A tryptophan flanked by an aspartate and a phenylalanine marks the binding site on the target, a DUF2188 domain-containing protein from Eubacteriales. Its strand lies among acidic loops and near a helix. The binder was an antibody Fv, with heavy (HC) and light (LC) chains each numbered sequentially. All structures and changes in binding were computed, not measured.

Target sequence: MNREYAVYTEDAKIDGIYDNDQMDWFTDYKEAKDFAITKAKEEGTAVYLSEVDDGDFSDRPEVY

Starting design: VH: QVQLVQSGAEVKKTGSSVKVSCKASGYTFTQILMHWVRQAPGQALEWMGHFNPYESIAKYNDKFKGRVTLTVDRSMSTAYMELSSLRSEDTAMYYCKTDLGRSSYWGQGTMVTVSS VL: DIVMTQSPDSLAVSLGERATINCKSSQSLLKSLFSSDRLTWYQQKPGQPPKLLIYWGSTRASGVPDRFSGSGSGTDFTLTISSLQAEDVAVYYCQNVKSVPRTFGQGTKVEIK

Folding the sequences together gives this model.
Amino acid sequence: MNREYAVYTEDAKIDGIYDNDQMDWFTDYKEAKDFAITKAKEEGTAVYLSEVDDGDFSDRPEVY
Amino acid sequence: QVQLVQSGAEVKKTGSSVKVSCKASGYTFTQILMHWVRQAPGQALEWMGHFNPYESIAKYNDKFKGRVTLTVDRSMSTAYMELSSLRSEDTAMYYCKTDLGRSSYWGQGTMVTVSS
Amino acid sequence: DIVMTQSPDSLAVSLGERATINCKSSQSLLKSLFSSDRLTWYQQKPGQPPKLLIYWGSTRASGVPDRFSGSGSGTDFTLTISSLQAEDVAVYYCQNVKSVPRTFGQGTKVEIK
């Protein structure tokens, strides 16, 4: 099993599918979370964090 | 493991069409874009387009618009690239690829040779 | 379309020496929300599909040796091989991944001097 974390904004979703090139990817949860929190504060917009197991995005991303 | 397996080499005449298949395994086919890239012998890589298998929507490089058709068979987890009105300059290796997280996965390539 | 221009077209470097490949885009590859450039680098050896080396302009892909590094931002990017190994002989491509079409540079062939 290969678990990764995707950090993105709503505009990464093109035509109902996630565009890998419009995300930032991490293998460490804490690193992904810190990045998402920082970007949400800097940009003033919602930033999502999804757990991705072998390409399967979790149903309920974290929002910051 | 993510694996993309393409159909075998094709020899075609000018004016005909070719359809290359790309069977995917090891990931959820409907959640990730599938891309097609070609490379003529000794030449640079050239992005042809991508297909969104969830919405069944393709986007194409305008250079190929009108001659390239991208499709999928969701039940077979297989992507297809069809190139019509073949010309000799379409002689190339054709690749499917998908990007997943921090990795890129490519098919082995399908050589298409076009002659008159 | 974003035009990707690499230099040089070919490069000969002695084993263990530094190889430097430049890539210039006709438009900025920065994504405004994130301070990361939407640029990838690929390595392609004869008879093989390309292999992903660097994404986001500077992040090494899984399994890529530390001697490969990406730098630059906006429109000017560099791929550096700090100590060239025999297995690094290949053609290297940069690719715009900010927008459609996902254009490639023309490639840079790296050889041992």

In the starting model, which was the first working design, the HC lay along target Asp15 to Asn20 and reached Trp25 and Gly55. The LC met target Asp19 to Trp25 and the helix bearing Phe35.

HC Gly26Asp + Tyr54Leu was predicted to be tolerated, with no clear change in rank, and was not carried forward. In CDR-H1, Gly26 had grazed target Asp54, and the aspartate found no steady partner. In CDR-H2, leucine brushed target Gly16 and Ile17 as tyrosine had. Both positions appeared peripheral in this design.

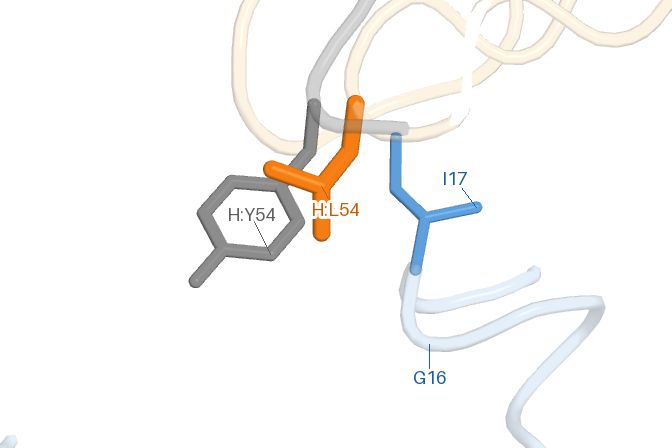
HC Tyr54Leu beside target Gly16 and Ile17, with the old side chain gray, the new one orange and target residues blue. Dashes in these pictures mark polar contacts in a single prediction; some don't hold up in repeat predictions, and the text doesn't count them.

HC Arg102Tyr + LC Val97Pro ranked lower and could not be placed reliably on the target. HC Arg102, in CDR-H3, had rested on target Trp25 and hydrogen-bonded through its backbone to Glu4. LC Val97, in CDR-L3, had contacted target Asp21 and made a backbone hydrogen bond to Gln22. Losing a positive charge near an acidic surface, or constraining the loop with proline, may have been responsible.

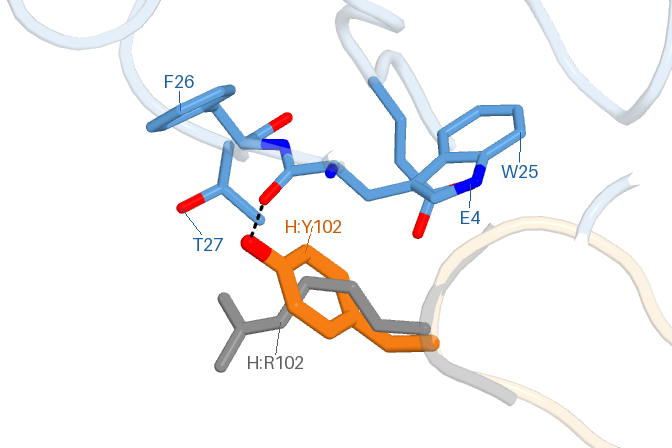
HC Arg102Tyr with target Glu4, Trp25 and Phe26.

The calculation disfavored HC Pro53Trp + LC Val97Tyr. HC Pro53 had only skirted target Ile17, while LC Val97 sat against Asp21. The binding mode became uncertain, so crowding by the larger rings was only a possible explanation.

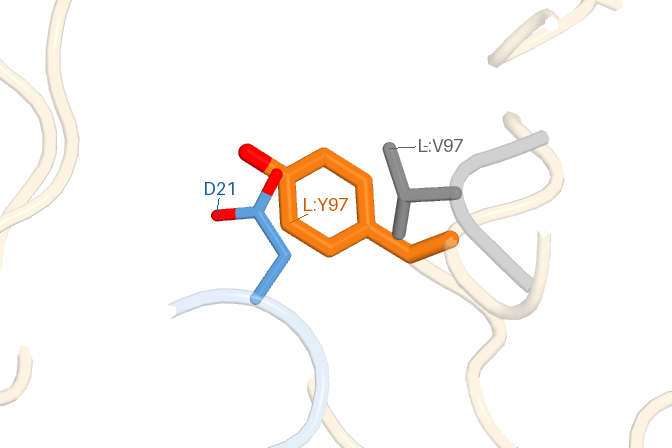
LC Val97Tyr next to target Asp21.

HC Thr28Ala + Gln31Ala + Asn52Ser + Glu55Leu was computed to be unfavorable. Thr28 had been marginal and Glu55 had lain against target Asp15, whereas Gln31 and Asn52 had hydrogen-bonded to the backbones of target Phe57 and Asp15, respectively. Shorter side chains may have forfeited those bonds, but no dependable complex emerged to show it.

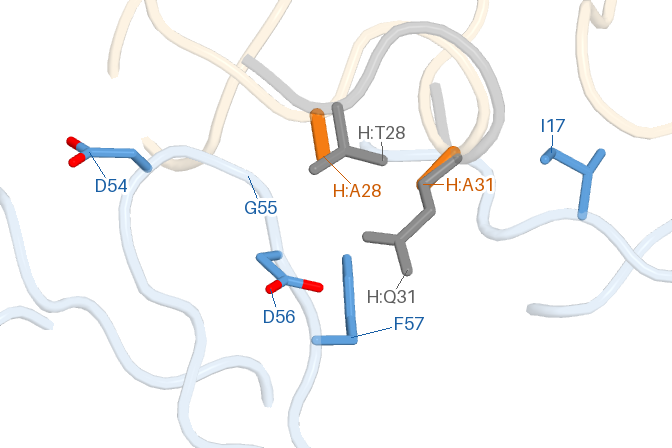
HC Thr28Ala and Gln31Ala near target Ile17 and Asp54 to Phe57.

HC Gly101Arg + LC Ser35Ile was predicted to be damaging and left the orientation unresolved. HC Gly101 had bonded through its backbone to target Asn20, and LC Ser35 had scarcely reached Lys39. Although arginine complements an acidic target, the glycine position may have lacked room for it.

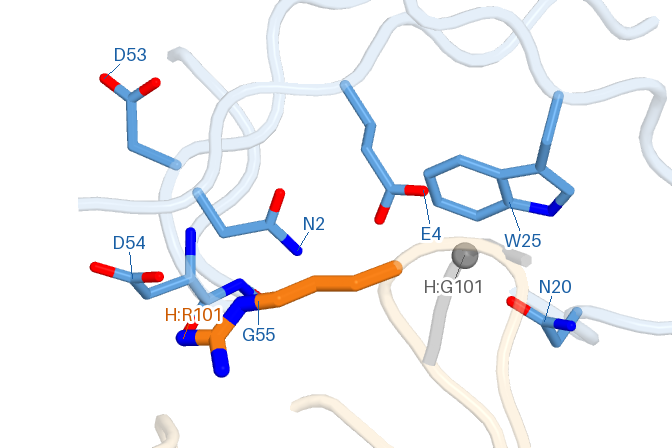
HC Gly101Arg, laid onto the earlier design's pose, among target Glu4, Asn20, Trp25 and Asp54.

HC Glu55Asp + LC Ser36Glu ranked below the working design, without a trustworthy placement. The HC mutation kept an acid beside target Asp15. The LC mutation, in CDR-L1, put another where serine had hydrogen-bonded to target Asp24, making charge repulsion a plausible cause.

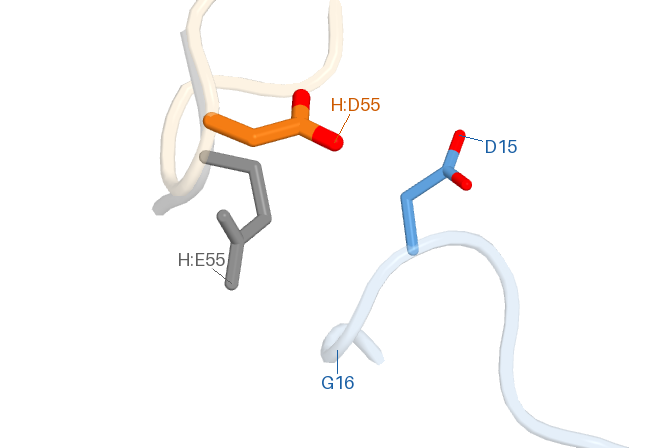
HC Glu55Asp beside target Asp15 and Gly16.

HC Tyr27Phe + Ile32Leu + Leu33Ile + LC Ser32Asn was disfavored by the calculation. Of the original residues, only HC Leu33 had made a firm contact, with target Ile17. The candidate had no well-defined binding mode, and the old contacts did not explain the cost of such conservative changes.

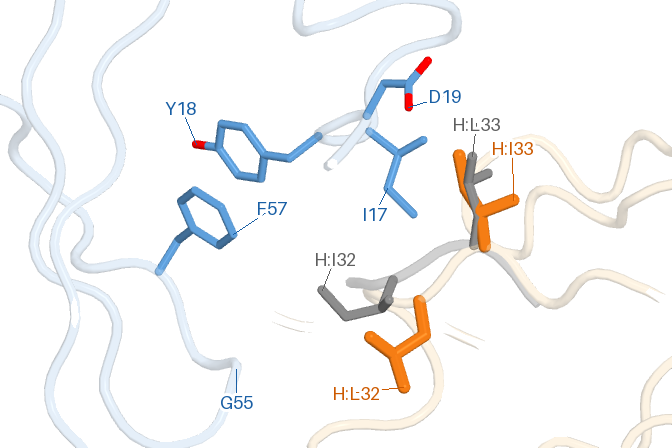
HC Leu33Ile and Ile32Leu near target Ile17, Asp19, Gly55 and Phe57.

HC Gln31Met + Ile32Gln + LC Ser32Gly + Trp56Met ranked higher and became the working design. HC Met31 gave up the hydrogen bond to target Phe57, but HC Gln32 formed one to the Gly55 backbone, which isoleucine's side chain could not do. LC Gly32 remained marginal. In CDR-L2, LC Met56 kept contact with target Asp24 and Trp25 while losing the bond to Met23.

Elsewhere, HC Asn52 bonded to the backbone of target Ile14, and the backbones of HC Asp99 and LC Ser36 bonded to target Asn20 and Asp24, respectively. Some packing was lost, including HC Leu33 on target Ile17. The added hydrogen bonds may have outweighed this, though no mutation could be credited alone.

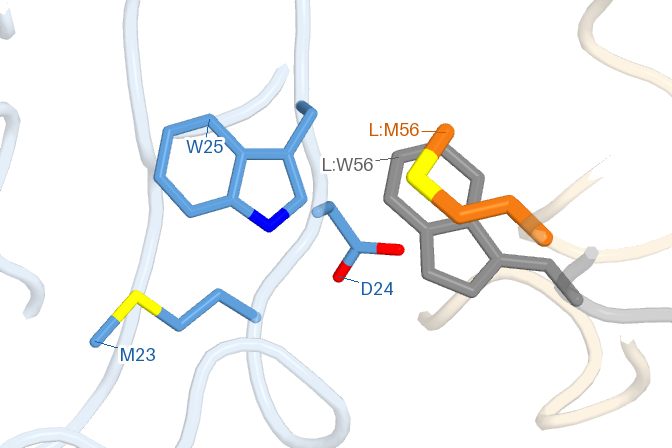
LC Trp56Met against target Met23, Asp24 and Trp25.

HC Gln32Ile + LC Met56Trp, a partial reversion, was computed to be unfavorable. HC Ile32 touched target Gly55 without bonding to it, and LC Trp56 covered the same residues as methionine. Some packing returned, but the backbone bonds from HC Asp99 and LC Ser36 disappeared. This suggested that HC Gln32, LC Met56 or both had contributed to the preceding gain.

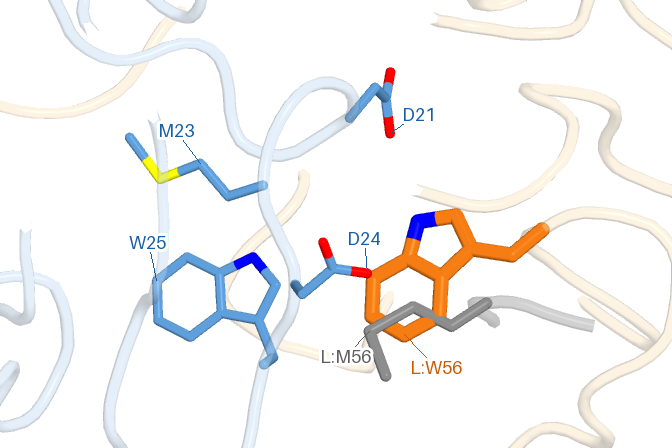
LC Met56Trp with target Asp21, Met23, Asp24 and Trp25.

HC Leu33Ile + Tyr54Gly + Leu100Val + Gly101Asp ranked much lower, and its placement was unreliable. Leu33 and Leu100 had rested on target Asp19 and Gly55, while Tyr54 made only light contact. Gly101 had lain near target Glu4 and Trp25, where an aspartate would probably add both bulk and repulsion.

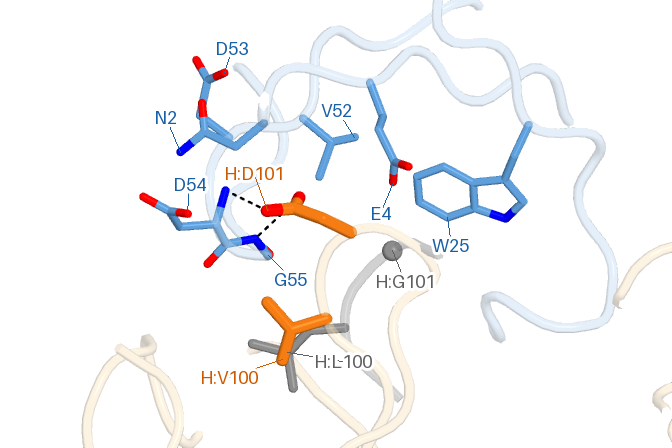
HC Gly101Asp and Leu100Val near target Glu4, Trp25, Asp54 and Gly55.

HC Met31Glu + Gln32Tyr + Tyr54Lys + LC Met56Trp was predicted to be damaging. HC Glu31 stayed peripheral, Tyr32 kept the bond to target Gly55 and added packing on Phe57, and Lys54 bonded to the target Gly16 backbone. However, HC Leu100 left target Gly55, and the HC Asp99 and LC Ser36 backbone bonds were again lost. That recurring loss was consistent with the flexible LC Met56 fitting better than tryptophan, although HC position 32 had changed both times too.

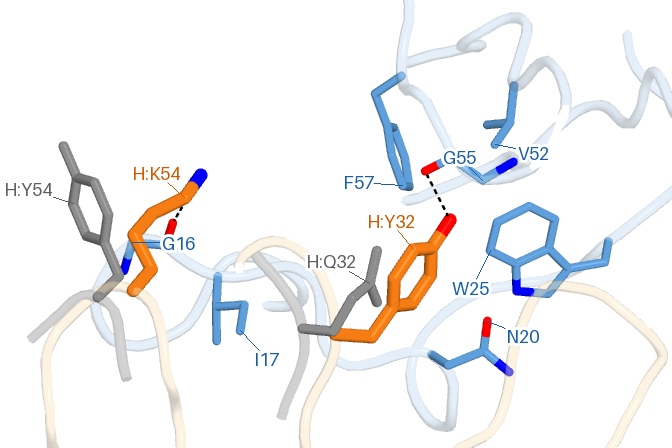
HC Gln32Tyr and Tyr54Lys with target Gly16, Ile17, Gly55 and Phe57.

The calculation strongly disfavored LC Ser35Asn + Tyr55Asn, which yielded no credible complex. LC Ser35 had made only glancing contacts, but the framework residue LC Tyr55 had lain against target Trp25. A small polar amide would be a poor substitute for that aromatic surface.

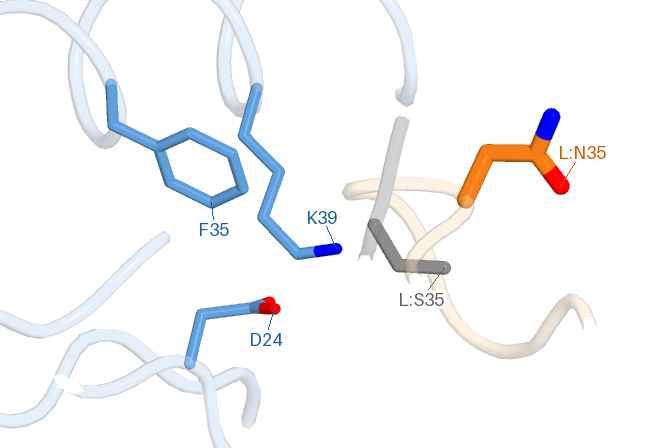
LC Ser35Asn, laid onto the earlier design's pose, near target Asp24, Phe35 and Lys39.

HC Gly101Arg + LC Tyr55Asn was computed to be highly unfavorable, again with an uncertain orientation. Both original residues had bordered target Trp25, so the pair may have crowded it on one side and uncovered it on another. Each mutation had already appeared in a lower-ranked candidate, and their effects could not be separated.

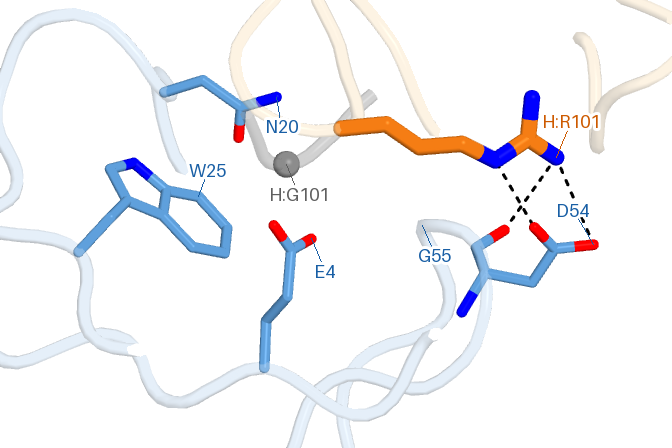
HC Gly101Arg among target Glu4, Asn20, Trp25, Asp54 and Gly55.

HC Glu55Ser + LC Ser36Tyr was predicted to be highly advantageous and became the working design. LC Tyr36 lost serine's side-chain bond to target Asp24 but kept the backbone bond, and its ring packed against Asp24, Phe26 and Phe35. HC Ser55 still touched target Asp15, now without a like charge. HC Met31 and Leu33 also settled onto target Ile17, and HC Leu100 onto Asp54. Aromatic packing and reduced repulsion were both plausible contributors.

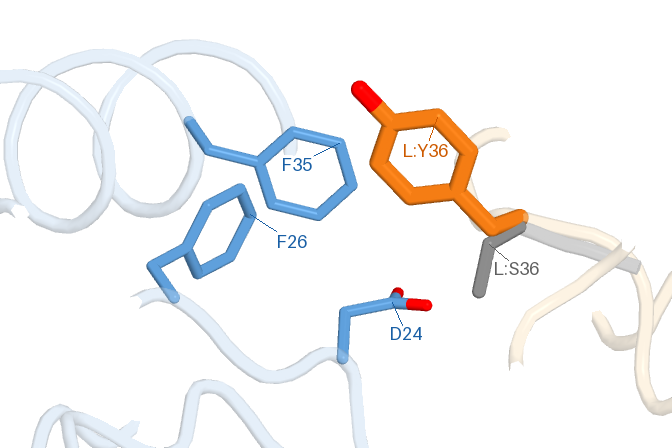
LC Ser36Tyr against target Asp24, Phe26 and Phe35.

HC His50Ile + Tyr54Lys + LC Arg38Ser + Tyr55Leu ranked far lower. HC Ile50 gained packing on target Ile14 and LC Leu55 lay on Trp25, but HC Lys54 lost tyrosine's fit against Gly16 and Ile17. LC Arg38 had formed a salt bridge with target Asp24 and hydrogen bonds to the Asp21 and Met23 backbones, whereas serine held no steady contact. Losing that network was the likeliest cause.

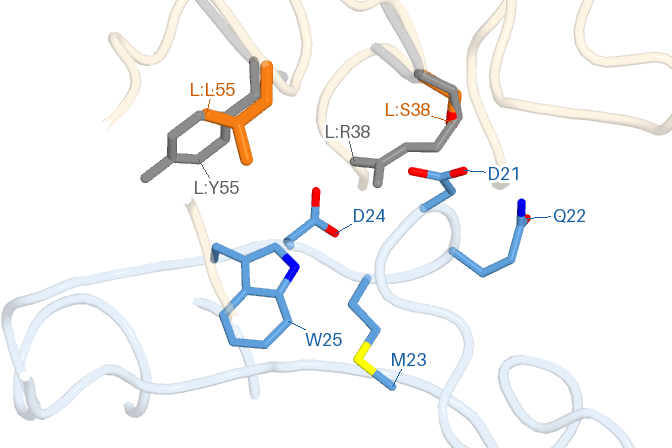
LC Arg38Ser and Tyr55Leu along target Asp21 to Trp25.

HC Gln32Arg + Ile57Leu + LC Ser35Gln + Tyr36Thr was predicted to be severely damaging. HC Gln32 had bonded to target Gly55, HC Ile57 had rested on Asp15, and LC Ser35 had been marginal. No reliable complex was obtained, but threonine was probably too small to reach the target phenylalanines as LC Tyr36 had.

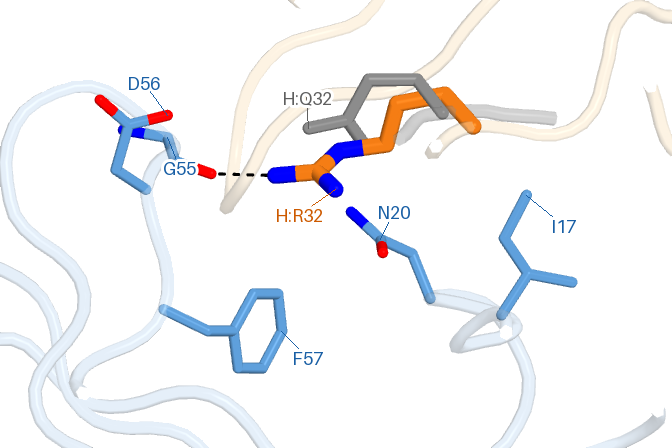
HC Gln32Arg near target Asn20, Gly55, Asp56 and Phe57.

The best design carried HC Gln31Met + Ile32Gln + Glu55Ser + LC Ser32Gly + Ser36Tyr + Trp56Met. It ranked far above the start and had a confidently predicted interface.

Final design: VH: QVQLVQSGAEVKKTGSSVKVSCKASGYTFTMQLMHWVRQAPGQALEWMGHFNPYSSIAKYNDKFKGRVTLTVDRSMSTAYMELSSLRSEDTAMYYCKTDLGRSSYWGQGTMVTVSS VL: DIVMTQSPDSLAVSLGERATINCKSSQSLLKGLFSYDRLTWYQQKPGQPPKLLIYMGSTRASGVPDRFSGSGSGTDFTLTISSLQAEDVAVYYCQNVKSVPRTFGQGTKVEIK

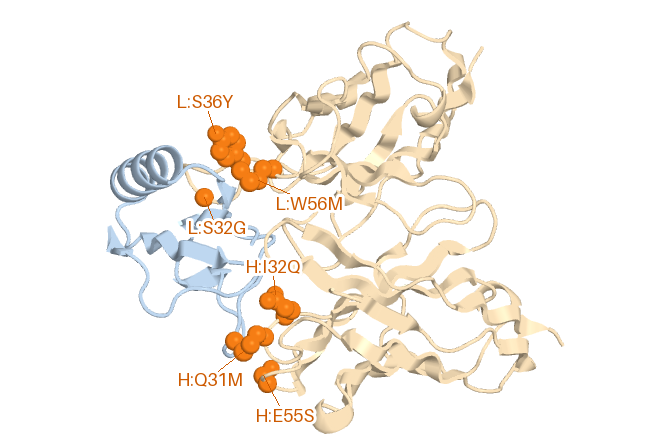
The whole final complex, with the target pale blue, the binder pale orange and side chains that differ from the start shown as orange spheres.

Overall, the predictions favored a binder that covered the target's aromatic residues and complemented its acids. The preferred arrangement placed an aromatic ring at LC 36 against target Phe26 and Phe35, LC Phe34 along the helix, and LC Met56 and HC Arg102 on Trp25. Positive side chains paired with the target's aspartates: LC Arg38 with Asp24, LC Lys31 with Asp11, and LC Arg102 with Asp19 and Asp21. The HC supplied nonpolar contacts around target Ile17, amides at positions 32 and 52 for backbone hydrogen bonds, and a small neutral residue at 55 beside Asp15.

The calculations argued against placing acids near target carboxylates, enlarging HC Gly101, shortening LC Arg38, or replacing LC Val97 or Tyr55. Because every candidate combined mutations, these preferences for single positions remained inferences.